Editing a minibinder against cysteine dioxygenase

The starting design was a 75-residue minibinder that laid two helices against cysteine dioxygenase from Dermacoccaceae. All structures and binding effects described here were inferred by computation, and none was measured.

Target sequence: MSTPSVSSLGIRDFTAEQLVRIARLFASDDSHAGQVDLSVTERQRIPLDSTEHLEVWLMVWPVGSSTGWHDHGQAAGAYVVVTGELIEESRRGGSADDHLLGKGEERAFGPGHIHNMTNVGDTPALTVHAYSPGLTEMTPYELVDGRLVPVNPKH

Starting binder sequence: LFGPGMSYREEALDIFDALLALDRAIRRRDGEDSEEARKADRILRKVIRAVGSAKDDEEAYRDVARRYNRFRRER

Predicted complex (target, then binder):
Amino acid sequence: MSTPSVSSLGIRDFTAEQLVRIARLFASDDSHAGQVDLSVTERQRIPLDSTEHLEVWLMVWPVGSSTGWHDHGQAAGAYVVVTGELIEESRRGGSADDHLLGKGEERAFGPGHIHNMTNVGDTPALTVHAYSPGLTEMTPYELVDGRLVPVNPKH
Amino acid sequence: LFGPGMSYREEALDIFDALLALDRAIRRRDGEDSEEARKADRILRKVIRAVGSAKDDEEAYRDVARRYNRFRRER
């Protein structure tokens, strides 16, 4: 009885800064890169580990592939580029806020971040992503006249 | 950006301790033999492996391994 039930204590989520450190640690394990099929023609998401409160994914990016505009619901996230070149497009204050990233570079973001990521290099890319809590909702968006508009905004 | 404010060892221990706390909470909620507890434990072991394969920090490896072994004995 000295420890209350899980519902009364809650399980803490990771901060965006902790998530970038987690992604970096997983990315330093070279075994993932050696076991990935780089000849795939569609973007792939390969689970490295998954719990309710932390998901870690390896992502394979064929040349020119992109995510489309999306959010991550209530999750904070981070990623590290293992190989290749990607651009992360996002918007800040109504203006573009784009970042070109190569090997070893990383980004972290809080809940509600909306972005579109594209492999702009000439070879397949690999990234490691960490999210907390585990992903349960992601809303797609369209960019209409400089504004991000949810697809199927009925909710 | 990797600032000079934290050593690799300090970062590894910070992340390991946070993951250990998560593992404990999951085990309290779901039980020691639950699927979610096994997933959390796998993450801890992967962090230990990543620290052990890193270029330079035998102390960090020893510290995370020791903390993990203590955690296992307490289960």

On the binder's first helix, I15, A18, L19 and L22 covered a largely nonpolar patch around target F14, I22 and L25. Binder E11, D14 and R29 formed salt bridges with target R24, R21 and E52, respectively. The second helix ran along the target strand that carries D49, which paired with binder R42 and K46. Each variant was made by editing the best binder so far, called the template, and was compared with it.

The first variant carried A25G, removing a first-helix methyl group that had rested on target I11. The edit was predicted to be favorable for binding, and this variant became the template. The glycine only grazed target L9 and I11, but binder I26 now met target I11, while binder E36 and I43 settled against target E52 and T51. Glycine usually costs helix stability, so the gain may have come from letting neighboring side chains sit closer.

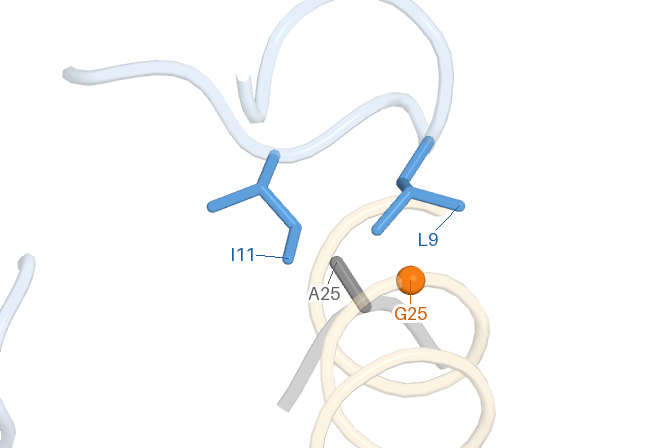
A25G beside target L9 and I11, with the old side chain in gray, the new residue in orange and target residues in blue. Only one of the repeated predictions is pictured each time, with dashes for its possible hydrogen bonds; the text counts only contacts that most of the models share.

K39R replaced a second-helix lysine lying against target T51, and A54S changed a loop residue with no lasting target contact. With these edits, the binder appeared in the model to bind just as tightly, and the template was kept. The arginine only brushed target D49, S50 and T51, and the serine found no partner, so neither seemed to add much.

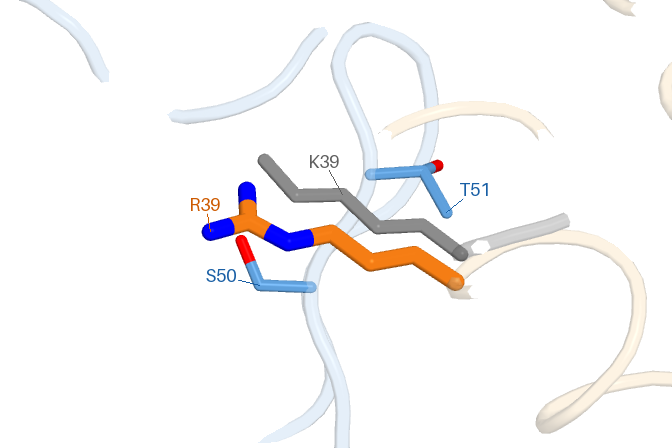
K39R near target S50 and T51.

K39R was then combined with K46R and S53N, all on the second helix. Binder K39 had touched target T51, K46 had paired with target D49 and hydrogen-bonded to the backbone of target L48, and S53 had skimmed target D29. Relative to the template, the edits did not alter the predicted association and were not kept. Binder R46 reproduced the lysine's interactions while R39 and N53 made only faint contact, which probably explains the tie.

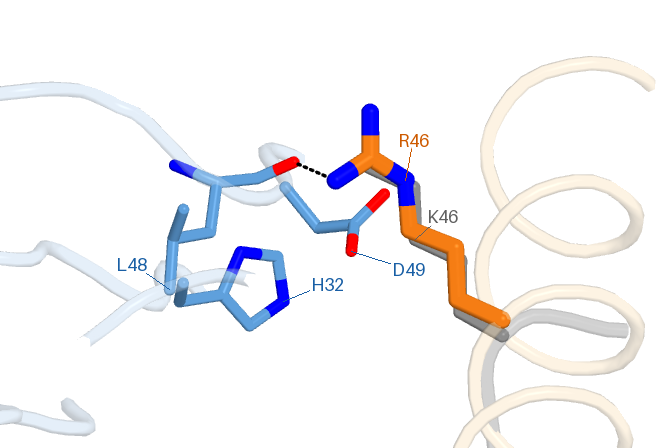
K46R with target H32, L48 and D49.

R42K changed a salt-bridge partner of target D49, and V47F enlarged a second-helix valine that scarcely reached target L25 and F26. Put simply, the pair was predicted to make the binder stick less tightly, and it was dropped. The phenylalanine leaned on target L25, but binder A50 lost that contact and K42 did not keep the salt bridge. Either lysine's shorter reach or the ring's bulk could have been responsible.

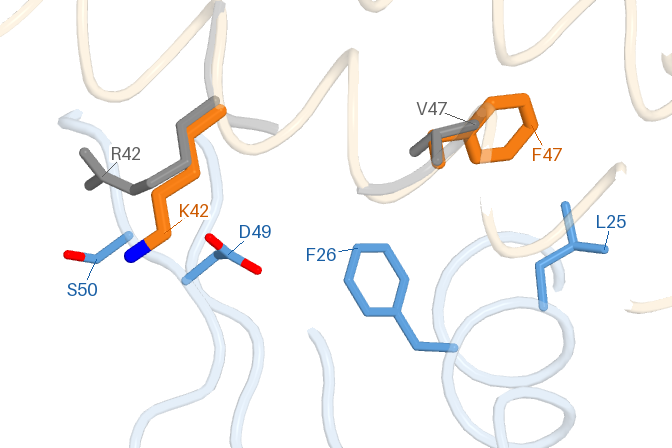
V47F and R42K with target L25, F26, D49 and S50.

A21R lengthened a first-helix alanine at the fringe of target L9 and G10, while I43V trimmed a second-helix side chain seated on target D49, T51 and L54. The combination was computed to be neutral for binding, so the template stood. The arginine remained peripheral, and the valine held only target D49. Binder I15 gained contact with target L25, but the contacts did not clearly explain why the lost packing was tolerated.

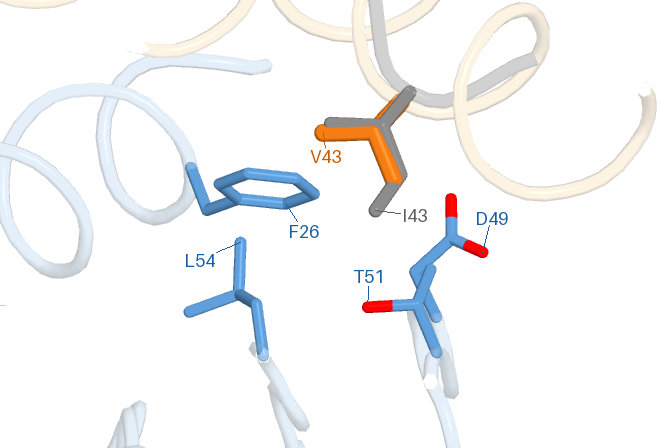
I43V among target F26, D49, T51 and L54.

A54S was next made alone, at the loop position that had no settled contact with the target. With it, the modelled binder appeared to hold on just as tightly, and the edit was left out. The serine again engaged nothing. Binder A50 slipped off target L25, apparently at little cost.

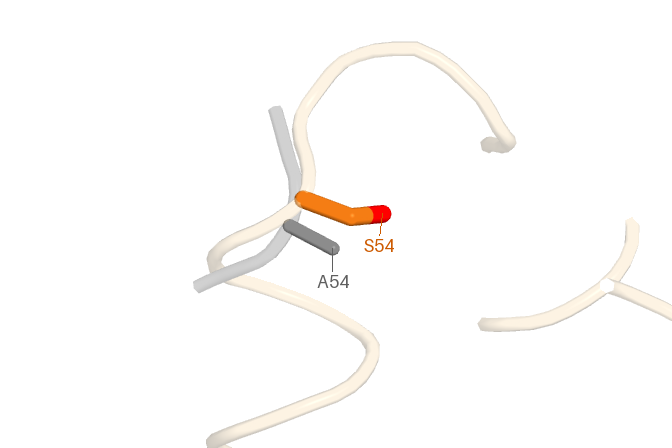
A54S, with no target residue near enough to be drawn.

D14S and R29A shortened charged residues on the first helix. Binder D14 had paired with target R21, and R29 had lain across target L9 and I11 while pairing with target E52. Relative to the template, the edits greatly weakened the predicted association and were discarded. The salt bridges disappeared, and binder L22 and I26 also came away from target I11. Lost charge pairing was a likely cause, though this variant could not show which edit mattered more.

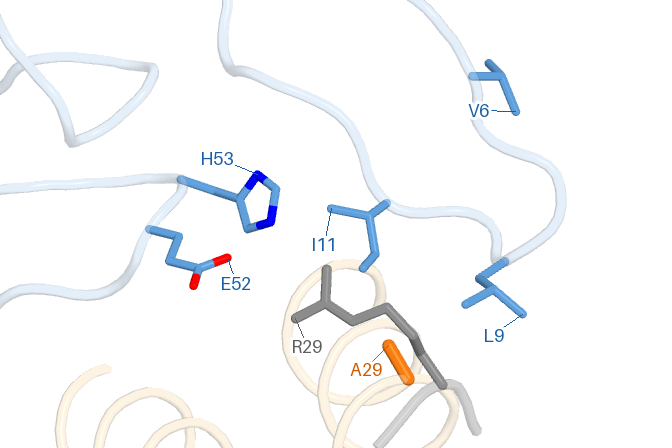
R29A with target V6, L9, I11, E52 and H53.

I26Y, R29F and I43H introduced ring-bearing side chains. Binder I26 had touched target I11, R29 had engaged target L9, I11 and E52, and I43 had rested on target D49, T51 and L54. In short, the set was expected to make the binder stick far less tightly, and the template stayed. The variant could not be placed reliably on the target. The rings may have crowded a region previously filled by slimmer side chains.

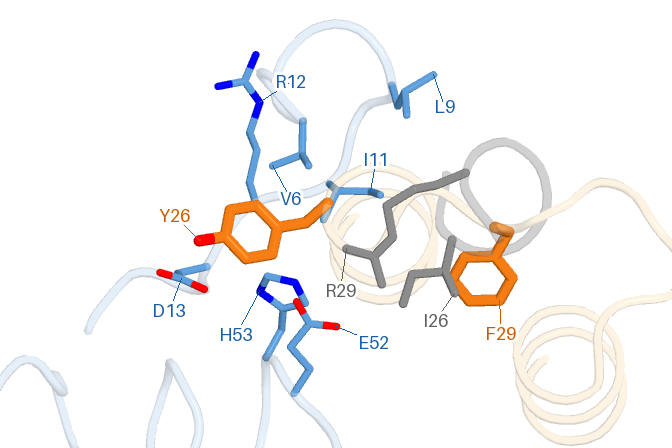
R29F and I26Y, overlaid on the template's pose, near target L9, I11, E52 and H53.

L1S changed the binder's first residue, which had no regular target contact. It came with K39R, at the lysine touching target T51, and V47A, at the valine just reaching target L25 and F26. Together they were predicted to be favorable for binding, and all three entered the template. Binder R39 now lay against target D49 and S50, while A47 remained in light contact. Farther along, binder K46 pressed on target L48, A50 met target D29, and S53 hydrogen-bonded to that same aspartate. Earlier variants containing K39R had brought no gain, so the smaller residue at binder position 47 may have helped the second helix settle, although no edit was isolated.

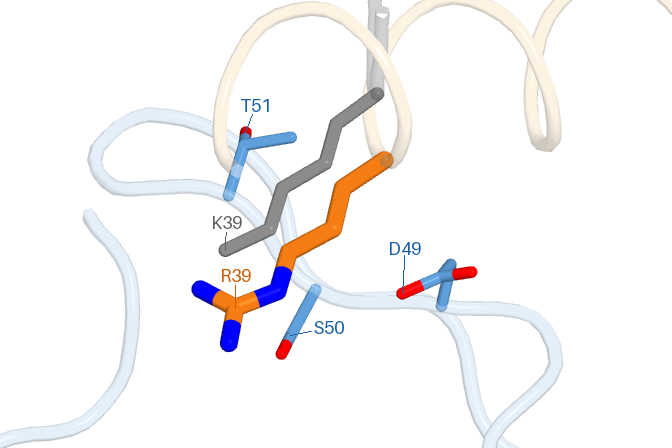
K39R against target D49, S50 and T51.

R42E, R49V and V51K redistributed charge along the second helix. Binder R42 had paired with target D49, R49 had grazed target D29 and S31, and V51 had brushed target L25. With these edits, the binder appeared in the prediction to bind far less tightly, and none was kept. No dependable bound arrangement emerged. Plausibly the glutamate repelled target D49, and the lysine put a charge beside nonpolar target L25.

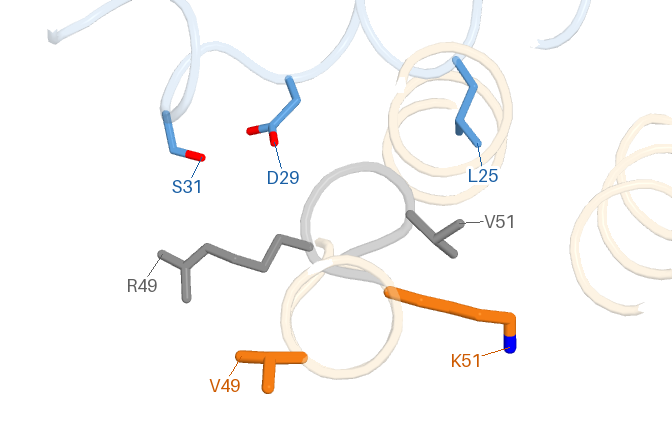
V51K and R49V, laid onto the template's pose, with target L25, D29 and S31.

F2H altered a loop phenylalanine resting on target R21. Alongside it, E36K reversed the charge of a second-helix glutamate that touched target T51 and hydrogen-bonded to the backbone of target E52, close to that residue's own negative charge. Relative to the template, the pair sharply weakened the computed association and was set aside. The binder's position became too uncertain to assign contacts. Lysine might have seemed a natural partner for target E52, but any such benefit was perhaps outweighed by disturbing the backbone bond or the phenylalanine's packing.

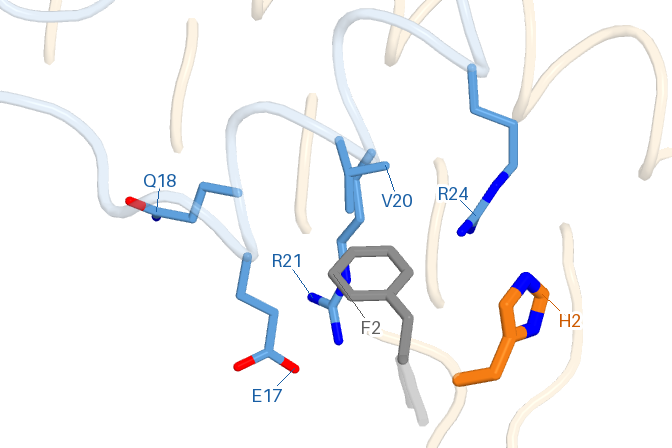
F2H, superimposed on the template's pose, near target E17, Q18, R21 and R24.

E36Q removed the charge from that same glutamate beside target T51 and E52, and K46R replaced the lysine lying on target F26 and L48. Put simply, the binder was predicted to stick just as before, and the template was unchanged. Both new residues preserved the hydrogen bonds to the target backbone. Binder Q36 added packing against target E52, and R39 gained a hydrogen bond to target S50, but these conservative replacements seemed mostly to do the same jobs.

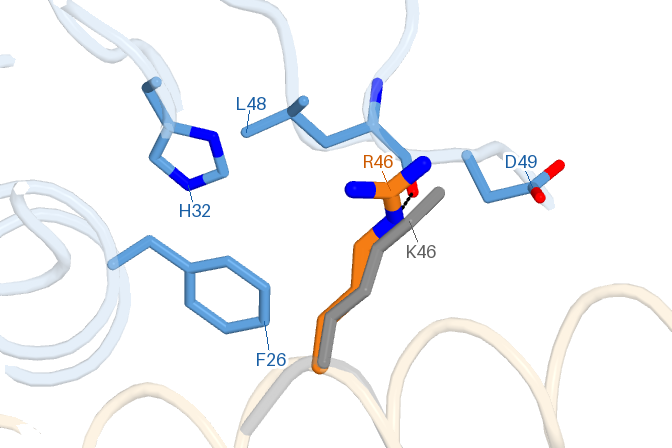
K46R beside target F26, H32, L48 and D49.

D14R, G25K and R39K were made together. Binder D14 had paired with target R21, G25 had sat near target L9 and I11, and R39 had lain on target D49 and S50. The set was computed to be strongly unfavorable for binding and was dropped. Binder R14 now faced the like charge of target R21, and K39 retained only target D49. Binder K25 found a salt bridge to target D13, yet its neighbors I26 and R28 lost target I11 and L9. Charge repulsion and a loosened first helix were both plausible causes.

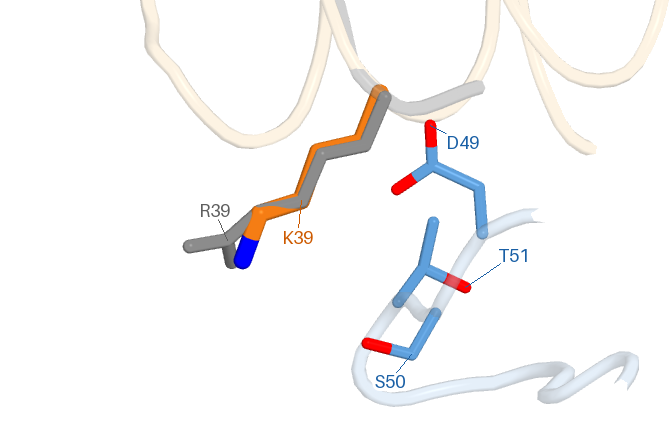
R39K with target D49, S50 and T51.

E11F replaced the first-helix partner of target R24, E36D shortened the glutamate reaching target T51 and the E52 backbone, and A47W enlarged the alanine next to target L25 and F26. With these edits, the modelled binder appeared to bind much less tightly, so the template remained. There was no trustworthy placement to inspect. A lost salt bridge, a shorter reach to the backbone and an oversized tryptophan could each have contributed.

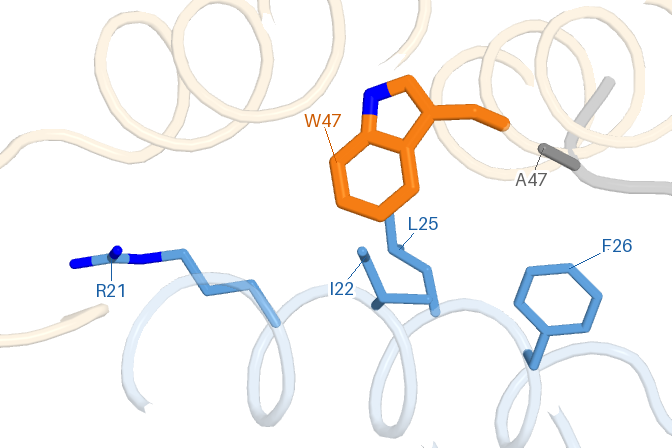
A47W near target R21, I22, L25 and F26.

Y8F, I15F and R29L all fell on the first helix. Binder Y8 had skimmed target L25, I15 had nestled among target Q18, R21 and I22, and R29 had engaged target L9, I11 and E52. Relative to the template, the edits greatly weakened the predicted association and were not adopted. How this variant would sit was unresolved. The ring at binder position 15 may have been too large, and leucine could not pair with target E52.

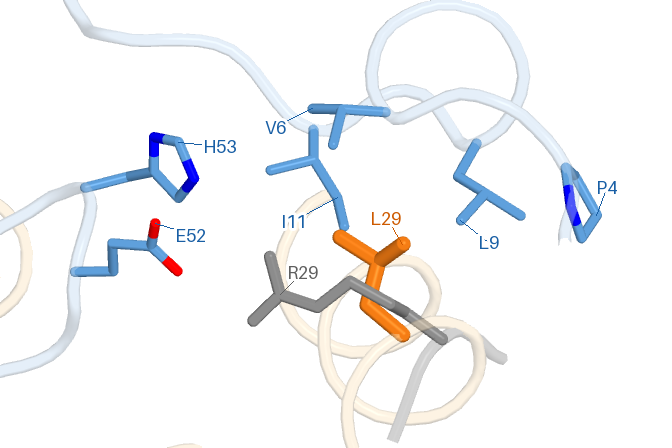
R29L, overlaid on the template's pose, with target L9, I11, E52 and H53.

R29A cut back that same arginine at target L9, I11 and E52. It was joined by K46R, next to target F26 and L48, and by A54S in the unengaged loop. In plain terms, the binder was expected to stick just as before, and the template was retained. Binder A29 lost the salt bridge, R46 preserved the lysine's contacts, and S54 stayed free. New packing of binder L22, I26 and A47 on target L54, T51 and F26 may have compensated. This tolerance pointed to D14S as the likelier problem in the earlier pairing with R29A, although the template had since changed.

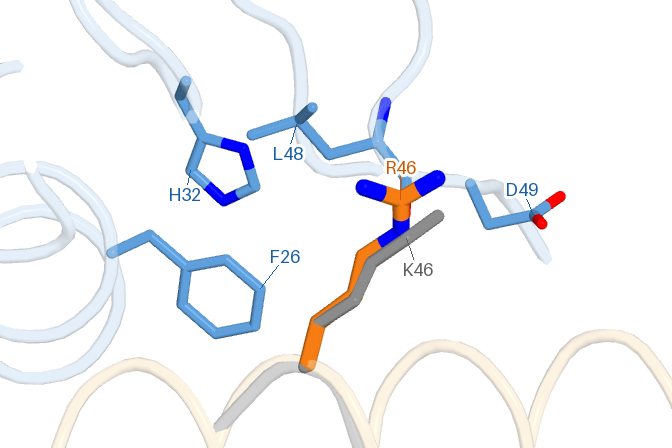
K46R among target F26, H32, L48 and D49.

E36Q and S53N placed amides at opposite ends of the second helix. Binder E36 had contacted target T51 and the E52 backbone, and S53 had hydrogen-bonded to target D29. The pair was predicted to be favorable for binding and was carried into the template. Binder Q36 kept the backbone bond and lay against target E52 without a like charge. Binder N53 packed against and hydrogen-bonded to target D29 and S31, and Y8 gained a hydrogen bond to target S28. Since E36Q had brought no gain alongside K46R, the asparagine may have made the difference, alone or together with the glutamine.

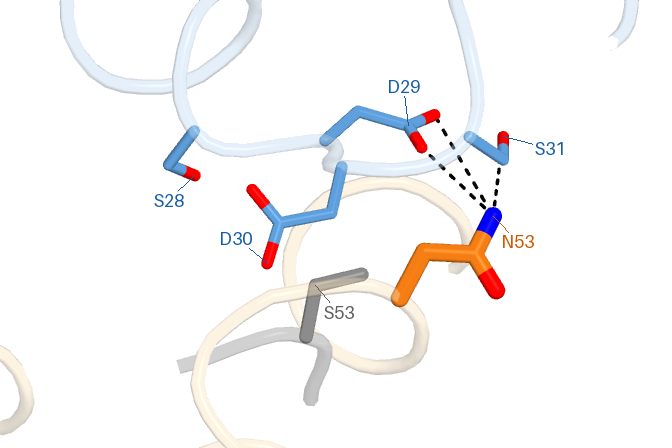
S53N with target S28, D29, D30 and S31.

E11K reversed a glutamate now paired with target R21 and R24, R42K changed the partner of target D49, and A54L enlarged a loop alanine now touching target S28. With these edits, the binder appeared in the model to bind far less tightly, and they were discarded. All three new side chains made only glancing contact. The salt bridges at binder positions 11 and 42 were gone, and binder Y8 left target S28. Lost charge complementarity on both helices was the likely reason.

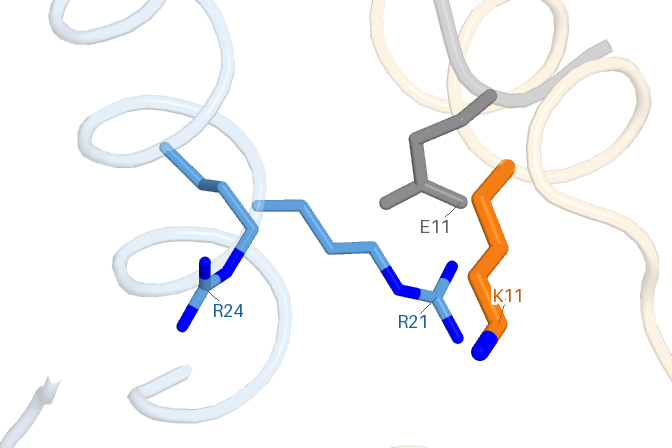
E11K beside target R21 and R24.

The best design overall was the template carrying L1S, A25G, E36Q, K39R, V47A and S53N. It was predicted to bind far better than the starting design, and its interface was modelled with confidence.

Final binder sequence: SFGPGMSYREEALDIFDALLALDRGIRRRDGEDSEQARRADRILRKAIRAVGNAKDDEEAYRDVARRYNRFRRER

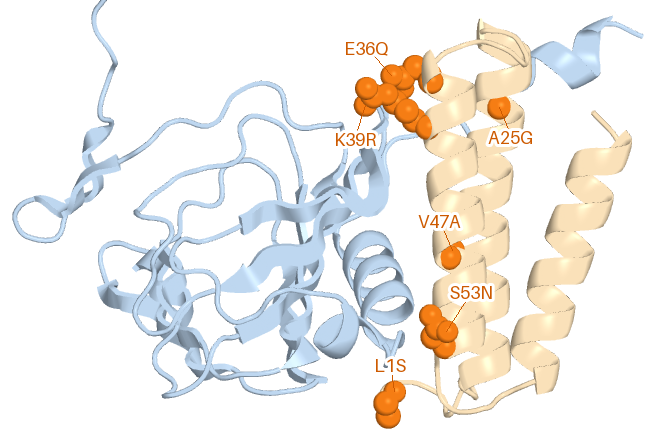
The whole final complex, with the target in pale blue, the binder in pale orange and side chains that differ from the start as orange spheres.

Against this target, the predictions favored a nonpolar center bordered by matched charges. Binder I15, L19, L22, I43, A47, A50 and V51 covered target F14, I22, L25, F26 and L54. Acidic residues at binder positions 11 and 14 met target R21 and R24, and arginine at 42 met target D49. Either lysine or arginine served at binder position 46, bonding to the backbone of target L48, while the salt bridge from binder R29 was dispensable in one variant. The favored binder also had small residues at 25 and 47, arginine at 39 against target D49 and S50, and amides at 36 and 53 to hydrogen-bond with the target's acidic loops.

The predictions disfavored variants that removed or reversed the charges at binder positions 11 and 14, replaced the arginine at 42, or put aromatic bulk at 15, 26, 29, 43 or 47. Those edits always came with others, so the warnings apply most firmly to the combinations tried, and A25G was the only predicted gain traced to a single edit.